Engineer: The target is toxin CcdB from Sphingomonas: MAQFDVYRTPDGQLILDCQADSLGFLGSRLVVPLMRLEEAPPRRARLNPMFDIEGERYAMVTQFAAALSRGALQTYIADLSAYRFDIIGAFDMMLTGV

The starting binder is an antibody Fv: VH: QVQLVQSGAEVKKPGASVKVSCKASGYTDDFYYMHWVRQAPGQGLEWMGRIPWFSDYIKYAPRLQDRVTMTRDTSTSTVYMELSSLRSEDTAVYYCARQPQFIFAMVNNEAYWGQGTTVTVSS VL: DVVMTQSPLSLPVTLGQPASISCKSSQSVLNKYGHTWLNWFQQRPGQSPRRLIYKASNRASGVPDRFSGSGSGTDFTLKISRVEAEDVGVYYCMQDLYIPYTFGQGTRLEIK

Modelled complex:
Amino acid sequence: MAQFDVYRTPDGQLILDCQADSLGFLGSRLVVPLMRLEEAPPRRARLNPMFDIEGERYAMVTQFAAALSRGALQTYIADLSAYRFDIIGAFDMMLTGV
Amino acid sequence: QVQLVQSGAEVKKPGASVKVSCKASGYTDDFYYMHWVRQAPGQGLEWMGRIPWFSDYIKYAPRLQDRVTMTRDTSTSTVYMELSSLRSEDTAVYYCARQPQFIFAMVNNEAYWGQGTTVTVSS
Amino acid sequence: DVVMTQSPLSLPVTLGQPASISCKSSQSVLNKYGHTWLNWFQQRPGQSPRRLIYKASNRASGVPDRFSGSGSGTDFTLKISRVEAEDVGVYYCMQDLYIPYTFGQGTRLEIK
Repeated sequence: MAQFDVYRTPDGQLILDCQADSLGFLGSRLVVPLMRLEEAPPRRARLNPMFDIEGERYAMVTQFAAALSRGALQTYIADLSAYRFDIIGAFDMMLTGV
Repeated sequence: QVQLVQSGAEVKKPGASVKVSCKASGYTDDFYYMHWVRQAPGQGLEWMGRIPWFSDYIKYAPRLQDRVTMTRDTSTSTVYMELSSLRSEDTAVYYCARQPQFIFAMVNNEAYWGQGTTVTVSS
Repeated sequence: DVVMTQSPLSLPVTLGQPASISCKSSQSVLNKYGHTWLNWFQQRPGQSPRRLIYKASNRASGVPDRFSGSGSGTDFTLKISRVEAEDVGVYYCMQDLYIPYTFGQGTRLEIK
């Protein structure tokens, strides 16, 4: 598992692993839901970037960030490391308001 | 402990509307669907629809979609179900039920149910 | 609509003995990711329903391990390994893959 890997829950929903690779030794992972645009809360620029995953568009719902145990992340489906700056910018907005 | 408290019993005439409330108290988070389920006297359970707290992506049972409306009030942590054009077969106990979603269901997938609201439709 | 059919509808059981309830769906409730969207609920007399089992075989929090669920596709079973007095009530299966979500007719479990 690596930073910005995407996993699928048993319910078919997507979660983004935001844990830094250097902190991979921790028992927990910092994760954010990826929600289909029609299901997601109203998007706010920079806070909620969009990504294409398996032909569908998803919003990163940064305000729903949570911690999960490492063992909860089982079904890998994608890598969003190409969008590193968008993802980090979303956390910057969450943490600082800018 | 999450507790769902529903509004009190209602007696209605055919053709009227009823609006049942379901208020969450105790520790709650915003990452759930509120389902509405009804049970006619001596009968089984019928799912009516679900409303998420976090968006307007509401789903209704197709048989009821022309008569049911679900809304929420974030300032009071309350969800509402309104059923219009009431008929005698709408006489039932109406339950709200909270189901966690996404990563929060992976931590605790326990559903909580309200105490039920009796709605009686009679002339 | 997916029709959920339970059997038996009435289940008298001796205390301490096993009980088994069958549920059949009119079509598969297995999603494309390999997960079965089948739940079991218990409704004790005068109470709201309570979920016992989700995804066919997972016990909900606080549910005793004498309850177990099994099955896949269209055929499902709820088992109680040793019935206790507190298990009296009506048991429902329910699918939540296809809208509308649908319940079985219920199985009334009674102590004989």

Where do they meet?

Analyst: HC and LC mark the binder's heavy and light chains, each numbered sequentially; unmarked residues are the target's. HC F31 and HC F54 lie against loop residue F64, while HC S55 and HC Y57 meet the acidic loop around E39. In CDR-H3, HC I103 covers the nonpolar strand residues I15, V31, P33, A66 and L68. The light chain faces R8 through G12. All structures and outcomes here are computed predictions, not measurements.

Engineer: Is the HC F54M/F102Y variant worse at binding than the start, our baseline?

Analyst: Yes, it is predicted to be worse. In the baseline, HC F54 rests against M35, P41 and F64, and HC F102 against Q13 and M35. The edits swap one ring for a flexible chain and add a hydroxyl to the other. The variant cannot be placed reliably, so contacts do not explain the decline. The baseline stays.

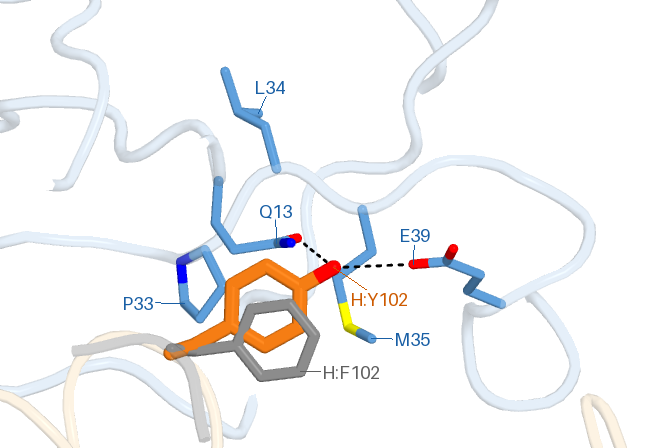
HC F102Y near target Q13, M35 and E39, with the old side chain gray, the new one orange and target residues blue. Dashes in these pictures mark polar contacts in a single prediction; some don't hold up in repeat predictions, and the text doesn't count them.

Engineer: Would HC F54W/M106F be a step backward?

Analyst: No, the prediction is more like standing still. HC W54 keeps the contacts with M35, P41 and F64 and adds a hydrogen bond to the E39 backbone, which phenylalanine's ring cannot make. HC F106 keeps T9 and L68 but trades A72 for P10. Both larger residues seem to fit without net benefit, and neither is kept.

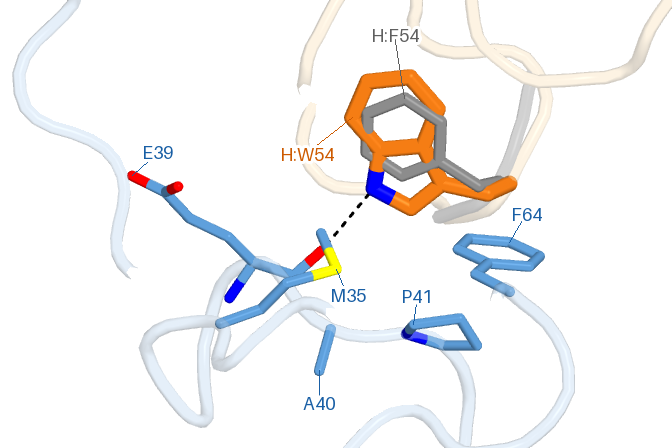
HC F54W beside target M35, E39, P41 and F64.

Engineer: Assess whether HC Y57T/M106W with LC K55F damages binding.

Analyst: It does; predicted binding suffers, and the baseline holds. HC Y57 normally lies along E38 and E39, HC M106 meets T9, L68 and A72, and LC K55 in CDR-L2 forms a salt bridge with D11. Phenylalanine cannot supply that charge, but with no dependable structure, any of the edits could be responsible.

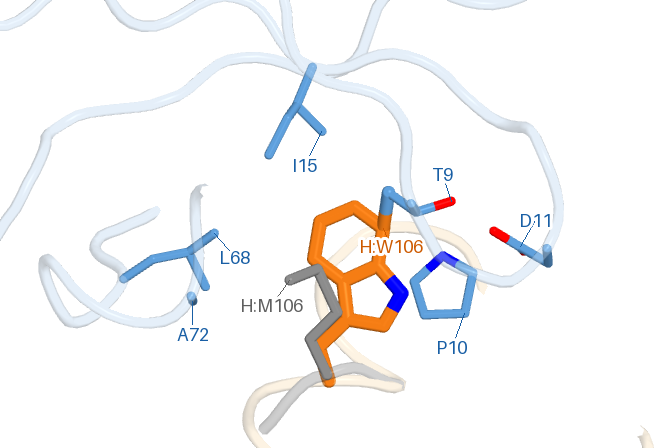
HC M106W near target T9, P10, L68 and A72.

Engineer: After HC F102L with LC H35I, does binding go down?

Analyst: No, it is expected to stay level. HC L102 has no consistent target contact, giving up Q13 and M35, and HC M106 loses A72. LC I35 touches P10 as histidine does. The ring of HC F102 may therefore be dispensable, though the baseline is unchanged.

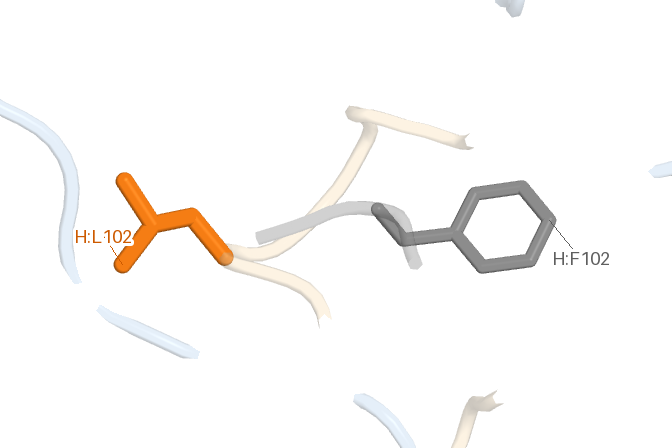
HC F102L, with the old binder overlaid on the new pose and no target residue near enough to draw.

Engineer: Rate HC F31Y/S55H as a change to binding.

Analyst: Very harmful, by prediction, so it is dropped. HC F31 in CDR-H1 contacts F64, and HC S55 in CDR-H2 hydrogen-bonds to the E39 backbone. Histidine may be too bulky to replace serine there, but the variant's geometry is uncertain and the tyrosine could also contribute.

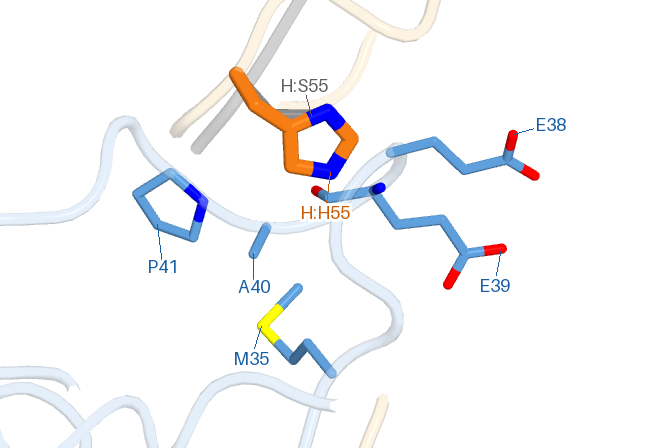
HC S55H near target E38, E39 and P41, with the variant overlaid on the earlier design's pose.

Engineer: Is HC I103M with LC N31F worse than the baseline?

Analyst: Yes, it is computed to be worse, and neither edit stays. Branched HC I103 may fit the nonpolar strands better than flexible methionine does. LC N31 only grazes P10, and there may be no room for a ring. Without a trustworthy pose, both remain guesses.

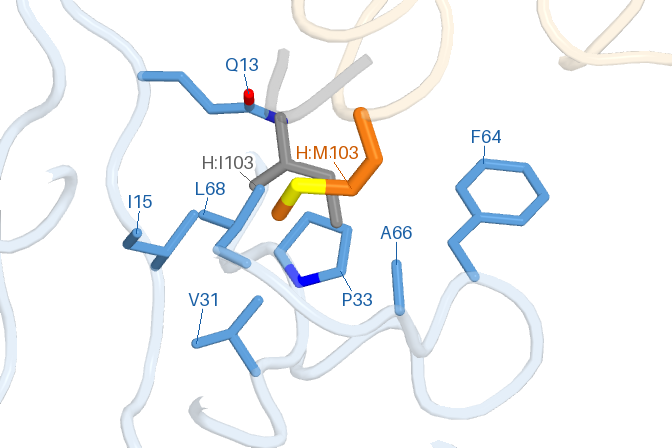
HC I103M among target I15, V31, P33, A66 and L68.

Engineer: Would HC F102Y with LC H35W be a step backward?

Analyst: No, modelled binding stands still, as does the baseline. HC Y102 retains the Q13 and M35 contacts and adds a hydrogen bond to E39, while LC W35 still rests on P10. Tolerance of this tyrosine points toward HC F54M as the problem in the first trial, without proving it.

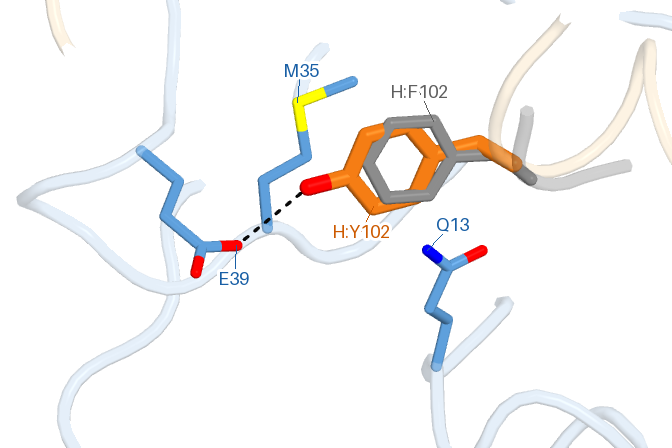
HC F102Y beside target Q13, M35 and E39.

Engineer: Assess whether HC F31M/S55Y damages binding.

Analyst: It does; predicted binding suffers badly, and the pair is discarded. Again a ring replaces the small serine that bonds to the E39 backbone, which suggests crowding. However, the F64 contact of HC F31 is edited too, and no reliable structure separates the effects.

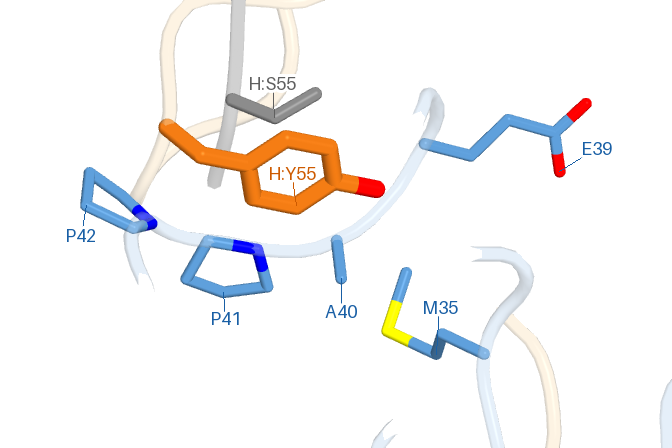
HC S55Y near target E39, A40, P41 and P42.

Engineer: Does binding fall after HC F54Y with LC Y33L?

Analyst: Yes, it is predicted to fall sharply, so the baseline remains. LC Y33 in CDR-L1 lies against R8 and G12 and hydrogen-bonds to R8; leucine has neither its ring nor its hydroxyl. HC F54Y brings a polar group toward M35, P41 and F64. Either could hurt, and the variant's placement is unresolved.

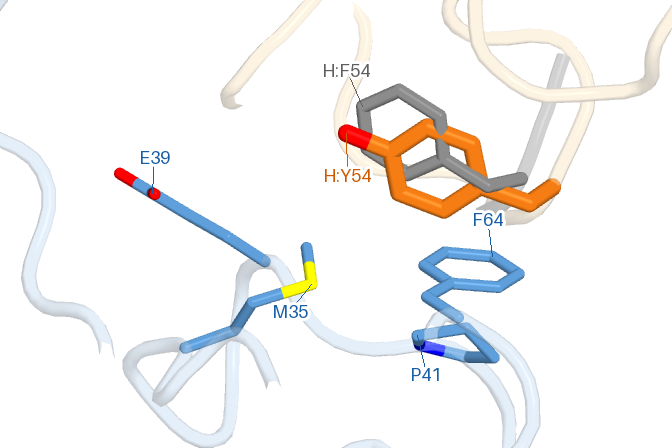
HC F54Y near target M35, E39, P41 and F64.

Engineer: Rate HC Q101I with LC Y33A.

Analyst: Most likely harmful, the prediction says, and it is set aside. HC Q101 in CDR-H3 only brushes Q13, so it has little contact to lose, whereas alanine removes the ring covering R8 and G12. That makes LC Y33A a plausible cause, with no firm pose to confirm it.

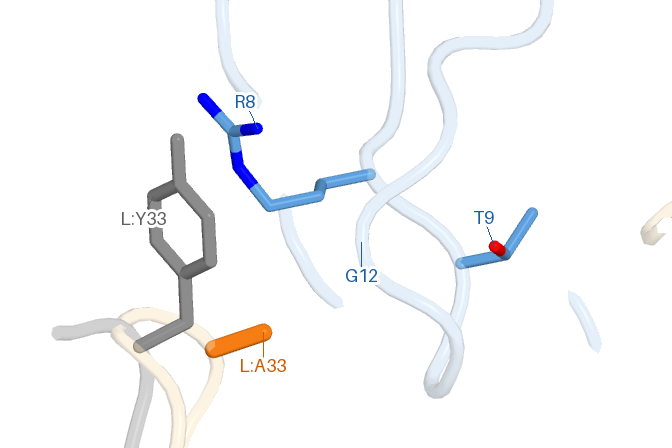
LC Y33A beside target R8, T9 and G12.

Engineer: Is HC Y57N/F102V with LC Y33I worse than the baseline?

Analyst: Yes, far worse in the prediction, and nothing carries forward. The edits remove rings facing E38 and E39, Q13 and M35, and R8 and G12, respectively. Smaller side chains may cover these patches poorly, but their contacts cannot be assigned.

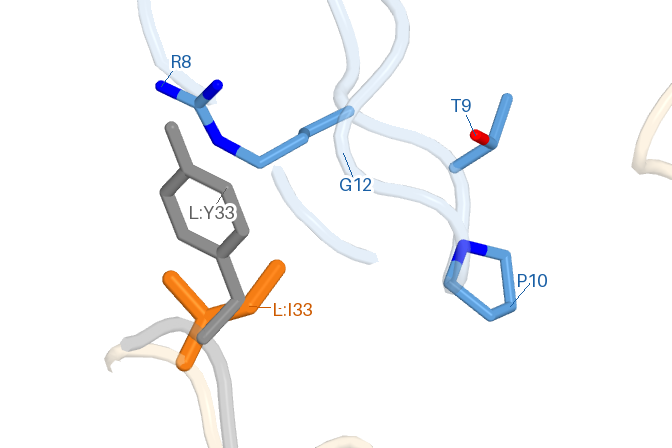
LC Y33I near target R8, P10 and G12, with the variant overlaid on the earlier design's pose.

Engineer: Would HC Q101E with LC H35S be a step backward?

Analyst: No, it is a predicted step forward and becomes the baseline. HC E101 lies against F64, where glutamine only skims Q13. LC S35 keeps P10 and adds a hydrogen bond to D11, a natural partner for a hydroxyl. Meanwhile HC F102 trades M35 for I15, HC F104 gains F64, and HC I103 loses A66 and L68. The gain could come from either edit or both.

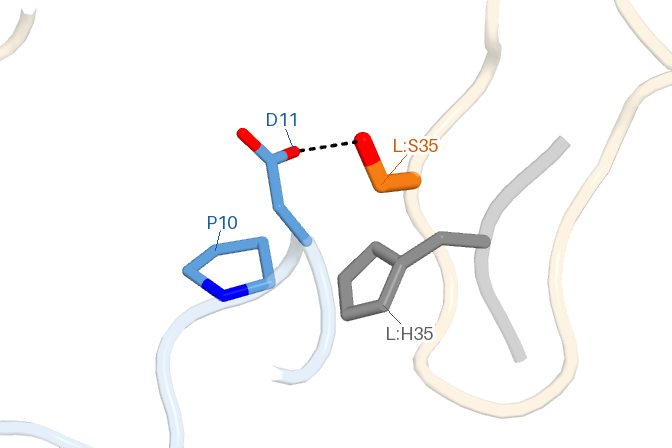
LC H35S beside target P10 and D11.

Engineer: Assess whether HC E101D/F102P with LC Y33R damages binding.

Analyst: It does; computed binding suffers greatly, so the baseline stands. Aspartate shortens the side chain reaching F64, proline constrains the loop and removes a ring from Q13, I15 and P33, and arginine puts positive charge near R8. These are possible causes only, since the variant has no credible pose.

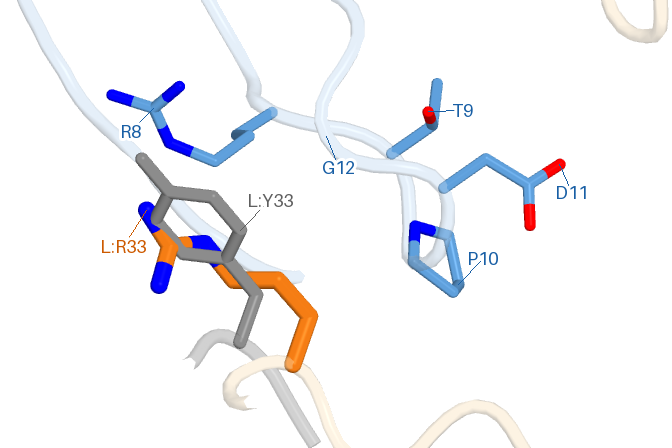
LC Y33R near target R8, D11 and G12.

Engineer: After HC E101D with LC Y33N, does binding go down?

Analyst: Yes, predicted binding goes down, and neither edit is kept. HC D101 hydrogen-bonds to Q13 instead of touching F64. LC N33 keeps R8 and G12 and adds P10. HC F102 moves from I15 and P33 to M35, and HC I103 trades V31 for A66. The new contacts apparently fail to repay the lost packing or the missing tyrosine ring.

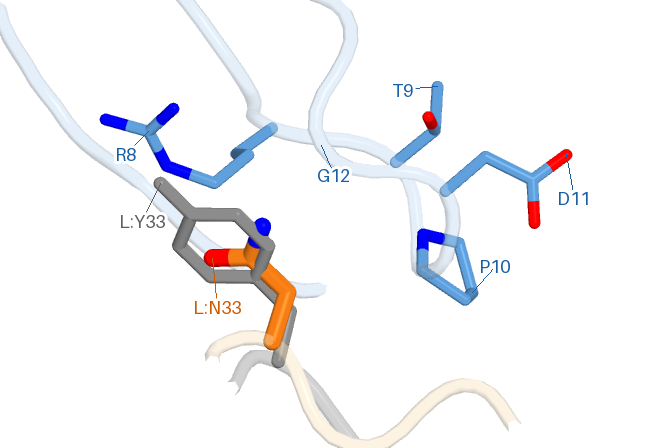
LC Y33N beside target R8, P10 and G12.

Engineer: Rate LC Y33T/W37H.

Analyst: Harmful, on the prediction, leaving the baseline in place. LC T33 keeps R8 and hydrogen-bonds to the T9 and P10 backbone but gives up G12. LC H37 scarcely reaches D11, which tryptophan lies against, and HC F102 trades I15 for M35. Broad rings may be worth more here than extra hydrogen bonds.

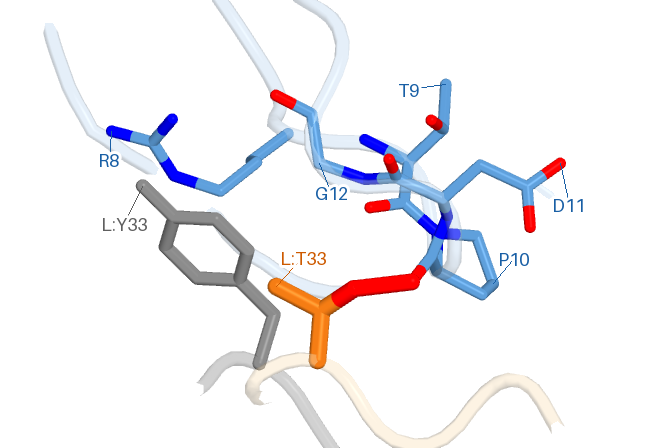
LC Y33T beside target R8, T9, P10 and G12.

Engineer: Is HC D30Y/E101F worse than the baseline?

Analyst: No, it is predicted to be better, and it becomes the baseline. HC Y30 settles against F64, which aspartate hardly reaches. HC F101 keeps F64 and adds P33 and M35, while HC I103 regains A66 and loses I15. Replacing two acids with rings plausibly suits this nonpolar patch, though their shares are unknown.

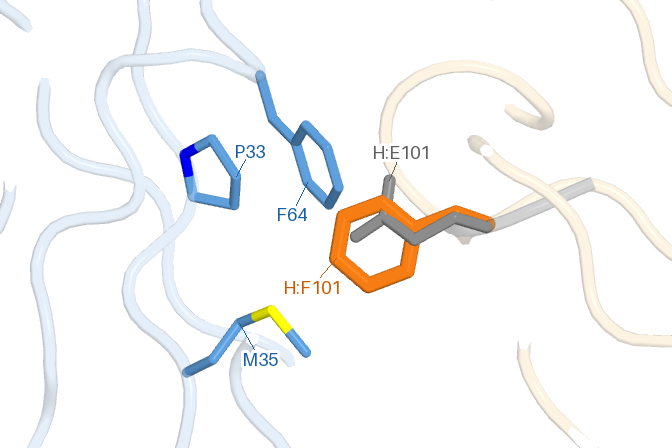
HC E101F against target P33, M35 and F64.

Engineer: Would HC F31I/F102G/V107I be a step backward?

Analyst: No, it is a modelled step forward, and all three edits stay. HC I31 keeps F64, and the larger HC I107 turns a glancing contact with L68 into packing. HC G102 gives up T9, I15 and P33 and only grazes Q13. HC I103 gains a backbone hydrogen bond to Q13 but loses V31 and A66, and HC M106 loses I15. Glycine may let the loop resettle, but its effect is not isolated.

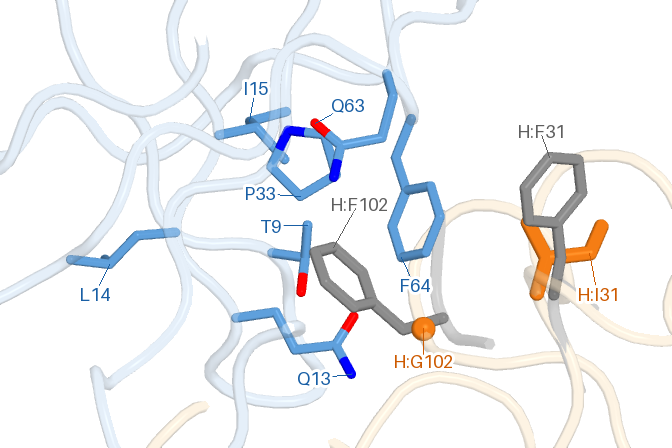
HC F102G and HC F31I near target Q13, I15, P33 and F64.

Engineer: Which design is best overall?

Analyst: This last one, predicted to bind far better than the start. It carries HC D30Y/F31I/Q101F/F102G/V107I and LC H35S, and its interface is modelled with confidence.

Its sequence is: VH: QVQLVQSGAEVKKPGASVKVSCKASGYTDYIYYMHWVRQAPGQGLEWMGRIPWFSDYIKYAPRLQDRVTMTRDTSTSTVYMELSSLRSEDTAVYYCARQPFGIFAMINNEAYWGQGTTVTVSS VL: DVVMTQSPLSLPVTLGQPASISCKSSQSVLNKYGSTWLNWFQQRPGQSPRRLIYKASNRASGVPDRFSGSGSGTDFTLKISRVEAEDVGVYYCMQDLYIPYTFGQGTRLEIK

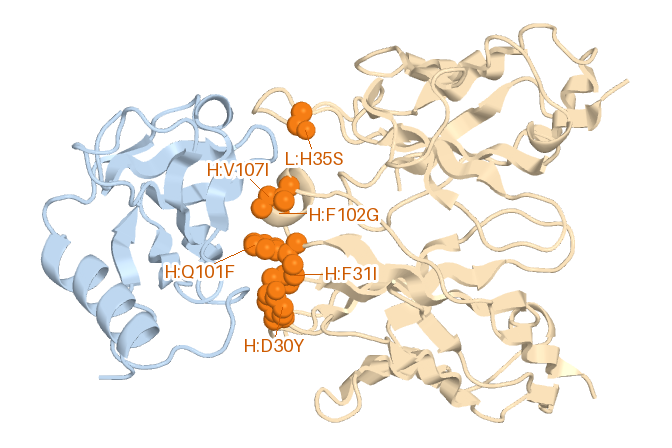
The whole final complex, with the target pale blue, the binder pale orange and side chains that differ from the start as orange spheres.

Engineer: What does this target want from a binder?

Analyst: The predictions favor aromatic and nonpolar side chains over F64, M35 and P33, supplied by HC Y30, HC I31, HC F54, HC F101, HC I103 and HC F104, with HC I107 on L68. HC position 102 needs no ring in this setting, and the backbone of HC I103 bonds to Q13. At the acidic E38 and E39, they favor small HC S55 and aromatic HC Y57, both hydrogen bonding. Across the site, LC Y33 covers R8, P10 and G12, while D11 takes a hydrogen bond from LC S35, packing from LC W37 and positive charge from LC K55.

They argue against replacing LC Y33 or putting a ring at HC position 55, since every such variant fares worse. Variants that shrink HC Y57 or LC W37, remove the ring of HC F54 or the charge of LC K55, or replace HC I103 also decline. Each trial combines edits, so these preferences for individual positions remain inferences.